# Substitutions in a minibinder against an Ltp-like HTH domain protein

The target is a putative host cell surface-exposed lipoprotein Ltp-like HTH region domain-containing protein from Actinomycetes, possibly just one domain of it.

Target sequence: MTSGQENALAAAENYLEIAPFSRKGLIRQLSSDAGDGYSRKDATYAADHVDVDWKEQAVKAAENYLDISPFSRQAMIEQLSSDAGDGYTRAQAEHGAEKAGL

Starting binder: SEEELKRERREALSEAKELALIALKEAESKSKLELIKAYRKLQKIALKIFKKYEDPEVIREKVQKAFKKEVARYLRER

The two are predicted to dock like this:
């Protein structure tokens, strides 16, 4: 594991302590200039090596949104899975909405 | 311990988030879209604070202050 991969993995673990992320969303957080500025390669390595279940991340994200406002099942799936939204896969978003009680 | 510090940091965030959400929801004119935008902004603020600070008590102070300021700004500007 290179130093860049090691640092990106540690950052990913720290972010996941604070908030739920999709795989795509975590890569964006790690590799953006507004975030940490890791290379996309190192950010991808980190996202693929963190010990998380992306379906369970979607459940946590769905629960967080329900704390803010009511959602229909379809509105939640769109919020979690859209390219402009949280970036979960549709299957993950469906799982998240279902387990959150929608 | 390291695990205790992580727990205390998560608790500090949870406390600040709960207070901010209560204040945002009490503004009955807020749309669902606006509440989601405010929540996502607060989350980004928290990520920056956690990157910069490690001491749970410093994080608690910084997050609560920043969230209160952002909620006040958000409620004033609409």
């Amino acid at each position: 594991m290179t130093s860049g991969q090691e640092n990106a993995l540690a950052a990913a673990e720290n972010y996941l302590e604070i908030a739920p992320f999709s795989r795509k969303g975590l890569i964006r957080q790690l590799s953006s200039d507004a975030g940490d500025g890791y290379s996309r390669k190192d950010a991808t390595y980190a996202a693929d090596h963190v010990d998380v279940d992306w379906k369970e991340q979607a459940v946590k994200a769905a629960e967080n949104y329900l704390d803010i406002s009511p959602f229909s099942r379809q509105a939640m799936i769109e919020q979690l899975s859209s390219d402009a939204g949280d970036g979960y896969t549709r299957a993950q978003a469906e799982h998240g909405a279902e387990k959150a009680g929608l | 311990s390291e695990e205790e510090l992580k727990r205390e940091r998560r608790e500090a965030l949870s406390e600040a988030k709960e207070l901010a959400l209560i204040a945002l929801k009490e503004a009955e004119s807020k749309s669902k879209l606006e509440l989601i935008k405010a929540y996502r902004k607060l989350q980004k603020i928290a990520l920056k604070i956690f990157k910069k600070y490690e001491d749970p008590e410093v994080i608690r102070e910084k997050v609560q202050k920043a969230f209160k300021k952002e909620v006040a700004r958000y409620l004033r500007e609409r």

Nothing here was tested at the bench: all structures and outcomes are a model's predictions.

1. I45K, in the binder's second helix, scores below the starting design, which remains the incumbent. Neither side chain keeps in contact with the target, and the contacts gained elsewhere do not explain the drop. A charged lysine may support the binder's own fold less well than isoleucine.

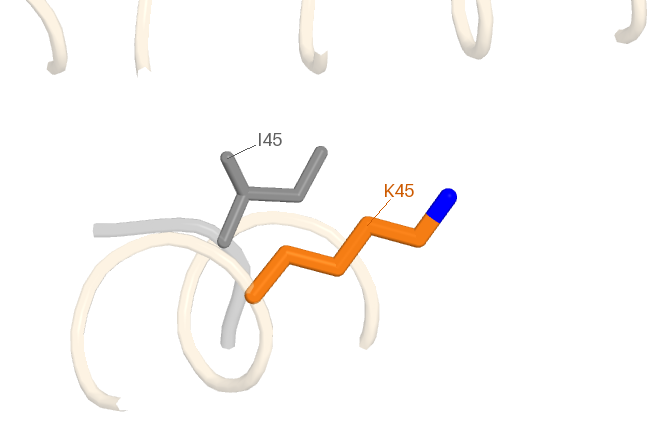
I45K, with no target residue near enough to draw; in the close-ups the old side chain is gray, the new one orange and target residues blue. Only one of the repeated predictions is pictured each time, with dashes for its possible hydrogen bonds; the discussion ignores those that don't recur across predictions.

2. R10K with R40P scores far below the incumbent. In the first helix, R10 forms a salt bridge with target E17; in the second, R40 hydrogen-bonds to target Y65 and pairs with target D86. The mutant cannot be placed reliably on the target. Proline lacks arginine's charge and disrupts helices, making it the likelier cause, though it is not tried alone.

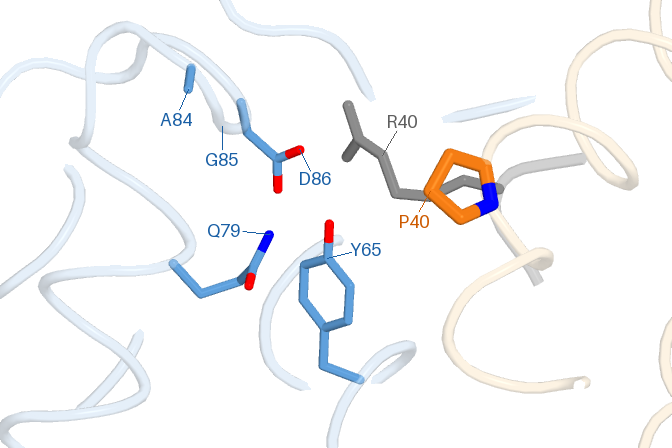
R40P, overlaid on the earlier pose, with target Y65, Q79, A84, G85 and D86.

3. R10H with L47F falls below the incumbent. The shorter histidine only grazes target E17 and I18, and the salt bridge is gone. In the second helix, L47 nestles against target Y15, I18 and F21; phenylalanine keeps these and also reaches A19 and Q29. Binder Y39 loses its packing against target Y65. The wider reach at 47 does not rescue the pair.

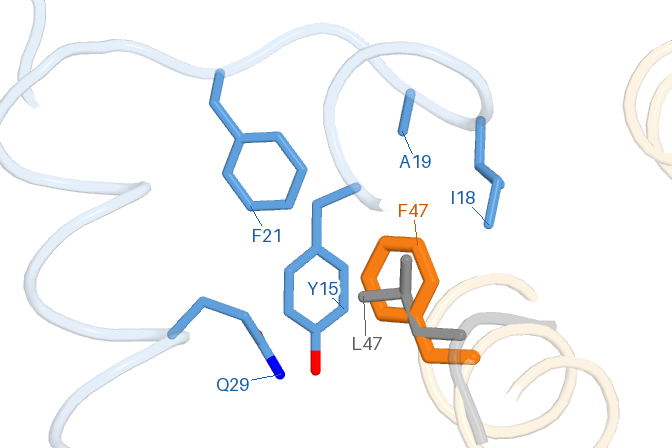
L47F with target Y15, I18, A19, F21 and Q29.

4. On its own, K32P scores below the incumbent. This second-helix lysine hydrogen-bonds to the backbone of target P70 and lies against F71, whereas proline merely brushes target S69. The loop there seems to suit a long side chain with a hydrogen-bond donor at its tip.

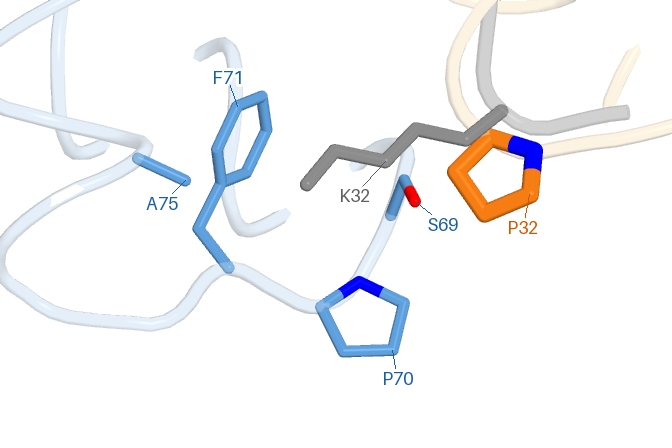
K32P with target S69, P70, F71 and A75.

5. L13Y scores about level with the incumbent and is not kept. Leucine and tyrosine both rest against target I18 from the first helix, so the larger ring appears to add little. Elsewhere, binder R10 gains packing against target E17, while binder L35 loses target I68.

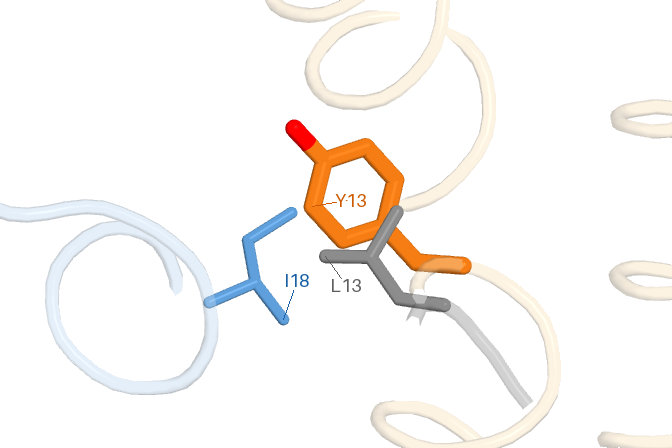
L13Y with target I18.

6. L13A with Q43I scores above the incumbent and replaces it. Alanine still reaches target I18, so that contact needs little bulk. In the second helix, Q43 leans on target A19, which isoleucine hardly meets. The changes spread: binder K17 gains a hydrogen bond to target N64, and binder L21 and I36 gain target D67 and I68 respectively, while binder K25 loses both. This rearrangement may matter, but neither substitution can be credited alone.

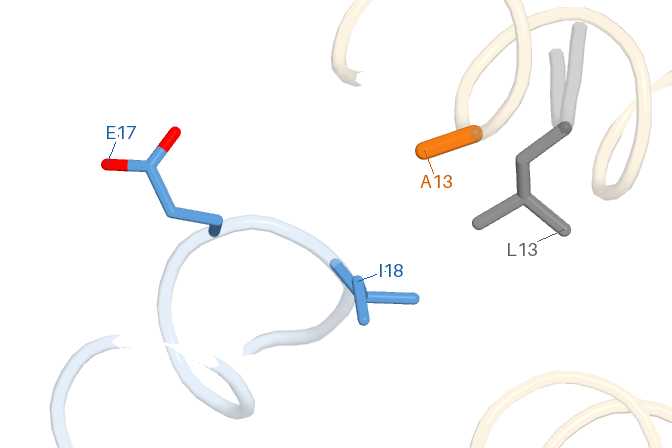
L13A with target E17 and I18.

7. K6V with L47A lands far below the new incumbent. K6, in the first helix, only skims target E17, and valine has no lasting contact. A47 keeps target Y15 and makes a backbone hydrogen bond to N14, but gives up I18 and F21. Binder K17 also loses its bond to target N64. Leaving the hydrophobic patch underfilled is the more plausible cost.

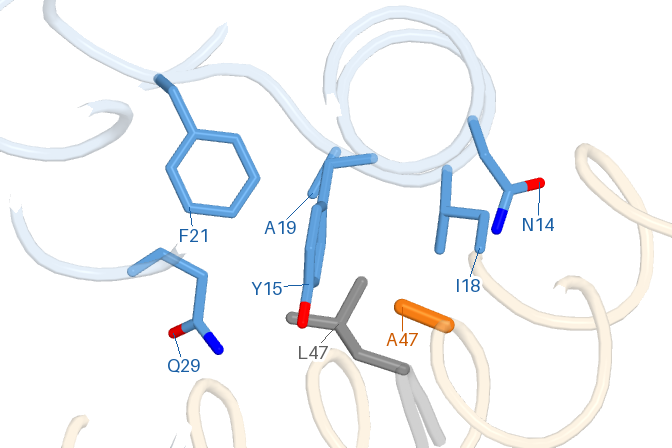
L47A with target N14, Y15, I18, A19, F21 and Q29.

8. The mutant carrying A13P and K32L scores far below the incumbent. A13 sits against target I18 and K32 now lies along target S69 and F71, but the mutant has no dependable binding position. Proline could distort the first helix, and leucine removes the charged tip at 32; either might be responsible.

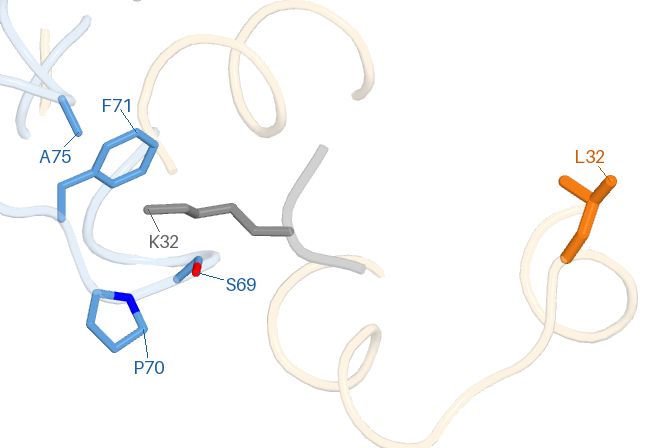
K32L, overlaid on the earlier pose, with target S69, P70, F71 and A75.

9. K32F with L47V scores far below the incumbent. The model cannot settle on an arrangement for the complex. Phenylalanine puts a rigid ring where a flexible lysine follows target S69 and F71, while valine is shorter and less suited to a helix than the leucine covering target Y15, I18 and F21. Both ends of the second helix's contact surface may suffer.

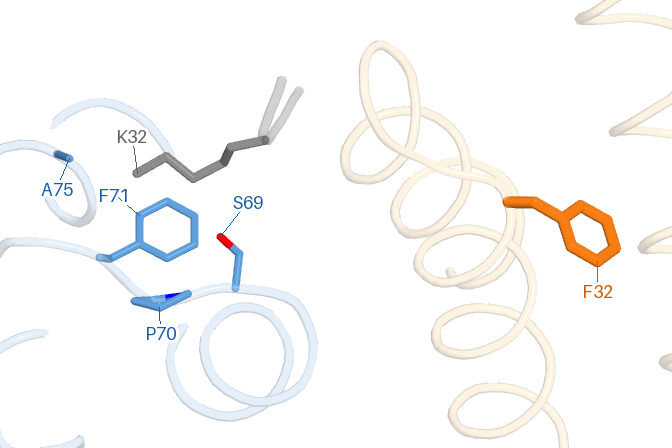
K32F, overlaid on the earlier pose, with target S69, P70, F71 and A75.

10. R60F, in the third helix, drops far below the incumbent. R60 makes no persistent contact with the target, yet the mutant's placement becomes uncertain. The contacts offer no explanation; an effect on the binder's fold is one possibility.

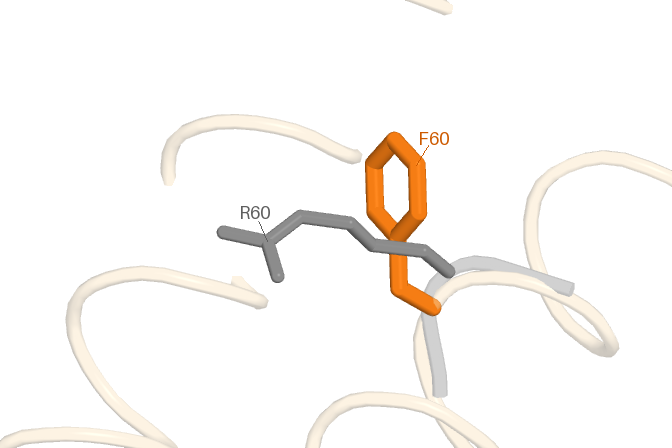
R60F, with no target residue near enough to draw.

11. Combining K32I and R40K gives a mutant that scores far below the incumbent. It has no reliable docking position. R40 bonds to target Y65, the G85 backbone and D86, a network that lysine's single amino group may struggle to reproduce despite its matching charge. However, isoleucine also displaces the lysine beside target S69 and F71, so the cause is unresolved.

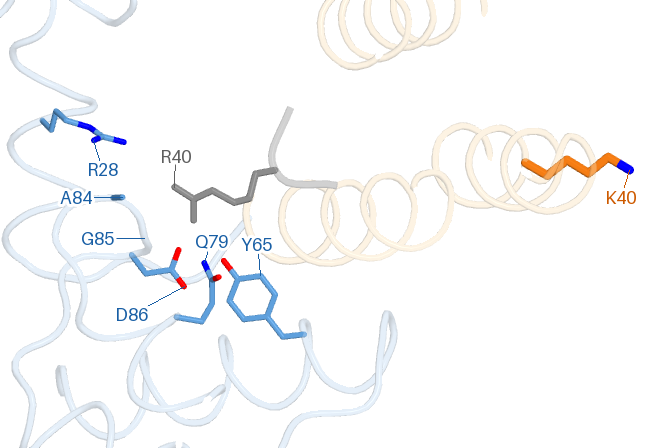
R40K, overlaid on the earlier pose, with target R28, Y65, Q79, A84, G85 and D86.

12. I36F with K51R scores far below the incumbent. In the second helix, I36 fits against target Y65, I68 and F71; phenylalanine retains these and adds Q79. Further along, R51 trades lysine's salt bridge with target D36 for a hydrogen bond to target N14. The binder shifts, and its first helix loses contacts with target E17, I18 and N64. Larger side chains may be levering it out of place.

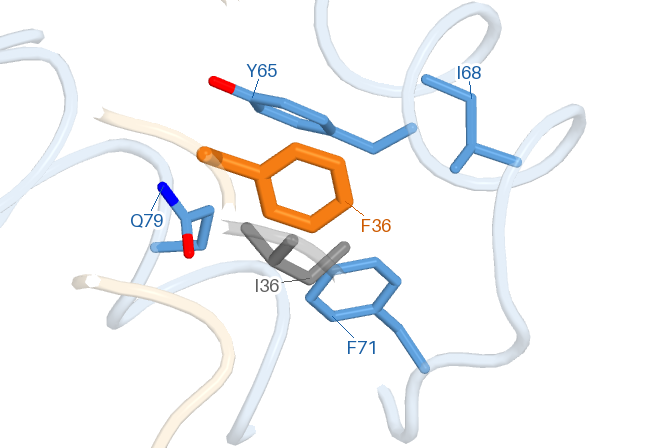
I36F with target Y65, I68, F71 and Q79.

13. I36M with K48R comes in far below the incumbent. Methionine keeps isoleucine's partners and, like phenylalanine, extends to target Q79. K48, in the same helix, scarcely meets target A34, and arginine has no stable partner. These small differences do not explain so large a fall, though both mutants at 36 hint that compact isoleucine fits better.

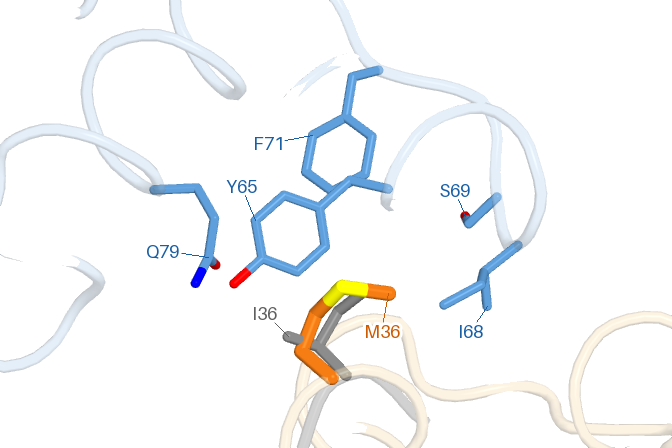
I36M with target Y65, I68, S69, F71 and Q79.

14. L47Y with F50D scores far below the incumbent. L47 and F50, a helical turn apart, both cover target I18, and the mutant yields no trustworthy model of the complex. A hydroxyl and a negative charge probably suit this hydrophobic surface poorly, since burying them means stripping away their water.

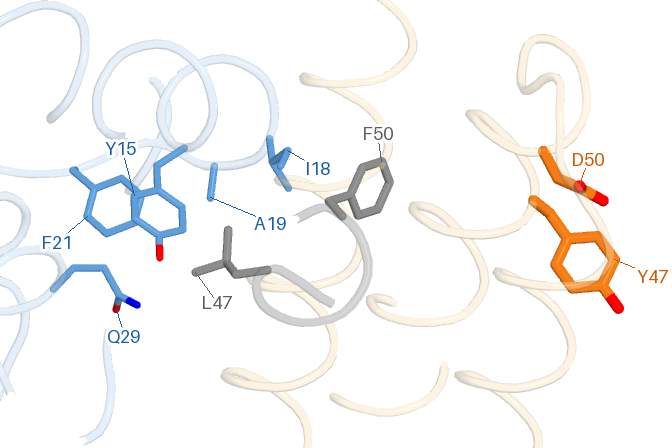
L47Y and F50D, overlaid on the earlier pose, with target Y15, I18, A19, F21 and Q29.

15. I43R scores far above the incumbent and takes its place. Where isoleucine just grazes target A19, arginine hydrogen-bonds to the backbone of target P20 and lies against F21. This is a lone substitution, so the gain belongs to it. The likely reason is that arginine is long enough to reach the loop and can donate to a backbone carbonyl there.

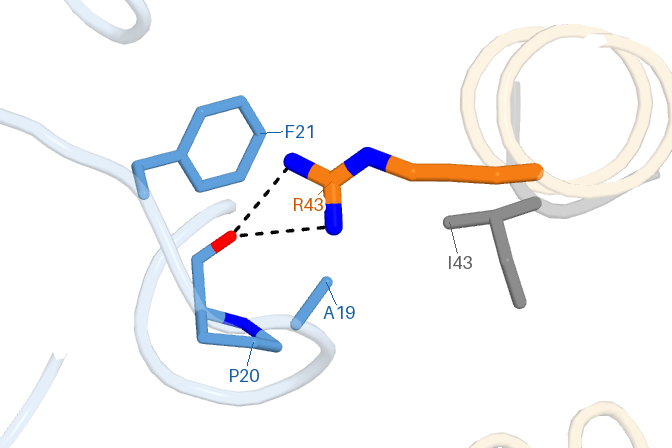
I43R with target A19, P20 and F21.

16. L24T with Y39W scores far below this incumbent. L24, in the first helix, and Y39, in the second, both press against target I68; the mutant cannot be positioned with any certainty. Threonine offers less hydrophobic surface and tryptophan demands more room, so either could spoil the fit.

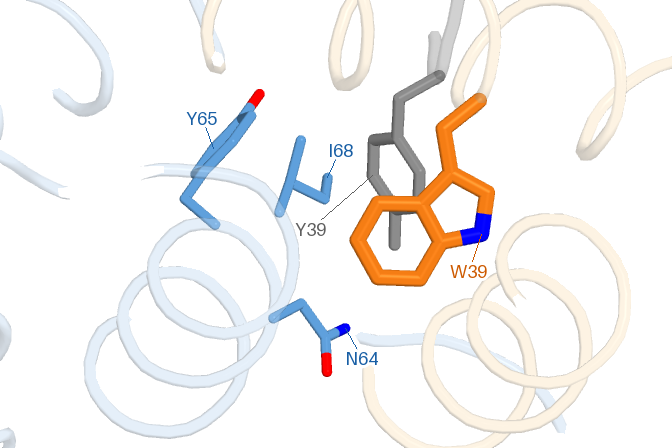
Y39W, overlaid on the earlier pose, with target N64, Y65 and I68.

17. K44R with K51M scores above the incumbent and is carried forward. Neither residue at 44, in the second helix, engages the target consistently. K51 bonds to the target's G35 backbone and pairs with D36, whereas methionine settles against target A11, N14 and Y15. Binder I36 loses target Y65. Methionine plausibly extends the hydrophobic contact around L47 enough to outweigh the lost salt bridge, although it is not isolated from K44R.

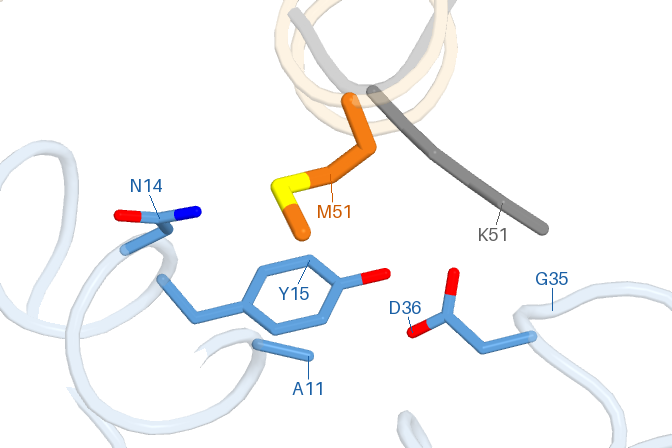
K51M with target A11, N14, Y15, G35 and D36.

18. L24F scores far below the incumbent, which stays. Both side chains touch target I68, and the mutant even adds contacts, from binder I36 to target Y65 and from binder Y39 to target N64. The contacts do not account for the loss; the ring may be too bulky for this position.

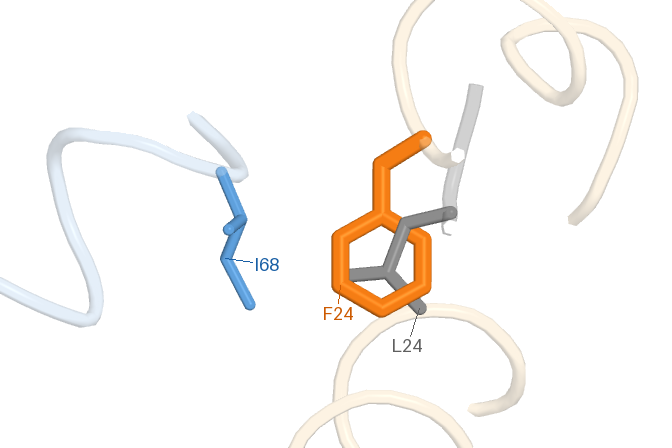
L24F with target I68.

The best design is the incumbent from mutant 17. It carries L13A, Q43R (by way of isoleucine), K44R and K51M, scores far above the start, and has a confidently predicted interface.

Final binder: SEEELKRERREAASEAKELALIALKEAESKSKLELIKAYRKLRRIALKIFMKYEDPEVIREKVQKAFKKEVARYLRER

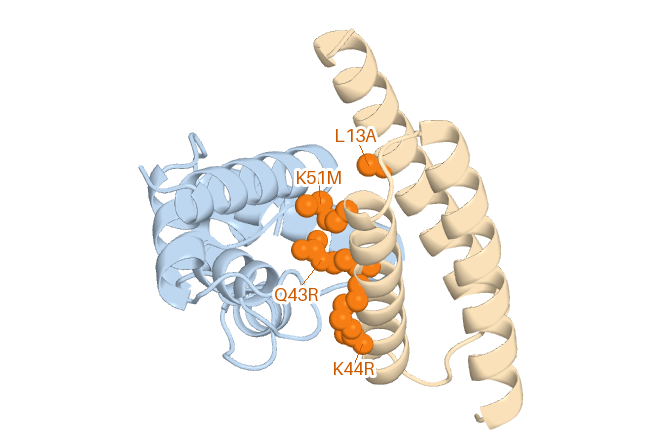
The final complex, with the target pale blue, the binder pale orange and side chains that differ from the start as orange spheres.

The predictions favor a binder that covers two hydrophobic patches with closely fitted side chains. On the target's Y15, I18 and F21, that means leucine at binder position 47 and phenylalanine at 50, with methionine at 51 extending toward target A11 and N14; alanine suffices at 13. On the target's Y65, I68 and F71, it means leucine at 21 and 24, isoleucine at 36 and tyrosine at 39.

Around these patches, the predictions favor long, positively charged side chains. The clearest case is binder R43, bonding to the target's P20 backbone. Binder K32 likewise reaches the P70 backbone, R40 engages target Y65, G85 and D86, R10 pairs with target E17, and K17 meets target N64 and D67.

They disfavor prolines in the helices, a larger ring at 24, and replacing the residues at 32, 36, 40 or 47, though much of that evidence comes from paired substitutions. Lysine at 45 and phenylalanine at 60 are also disfavored despite lying off the interface. Added contacts alone do not imply stronger predicted binding.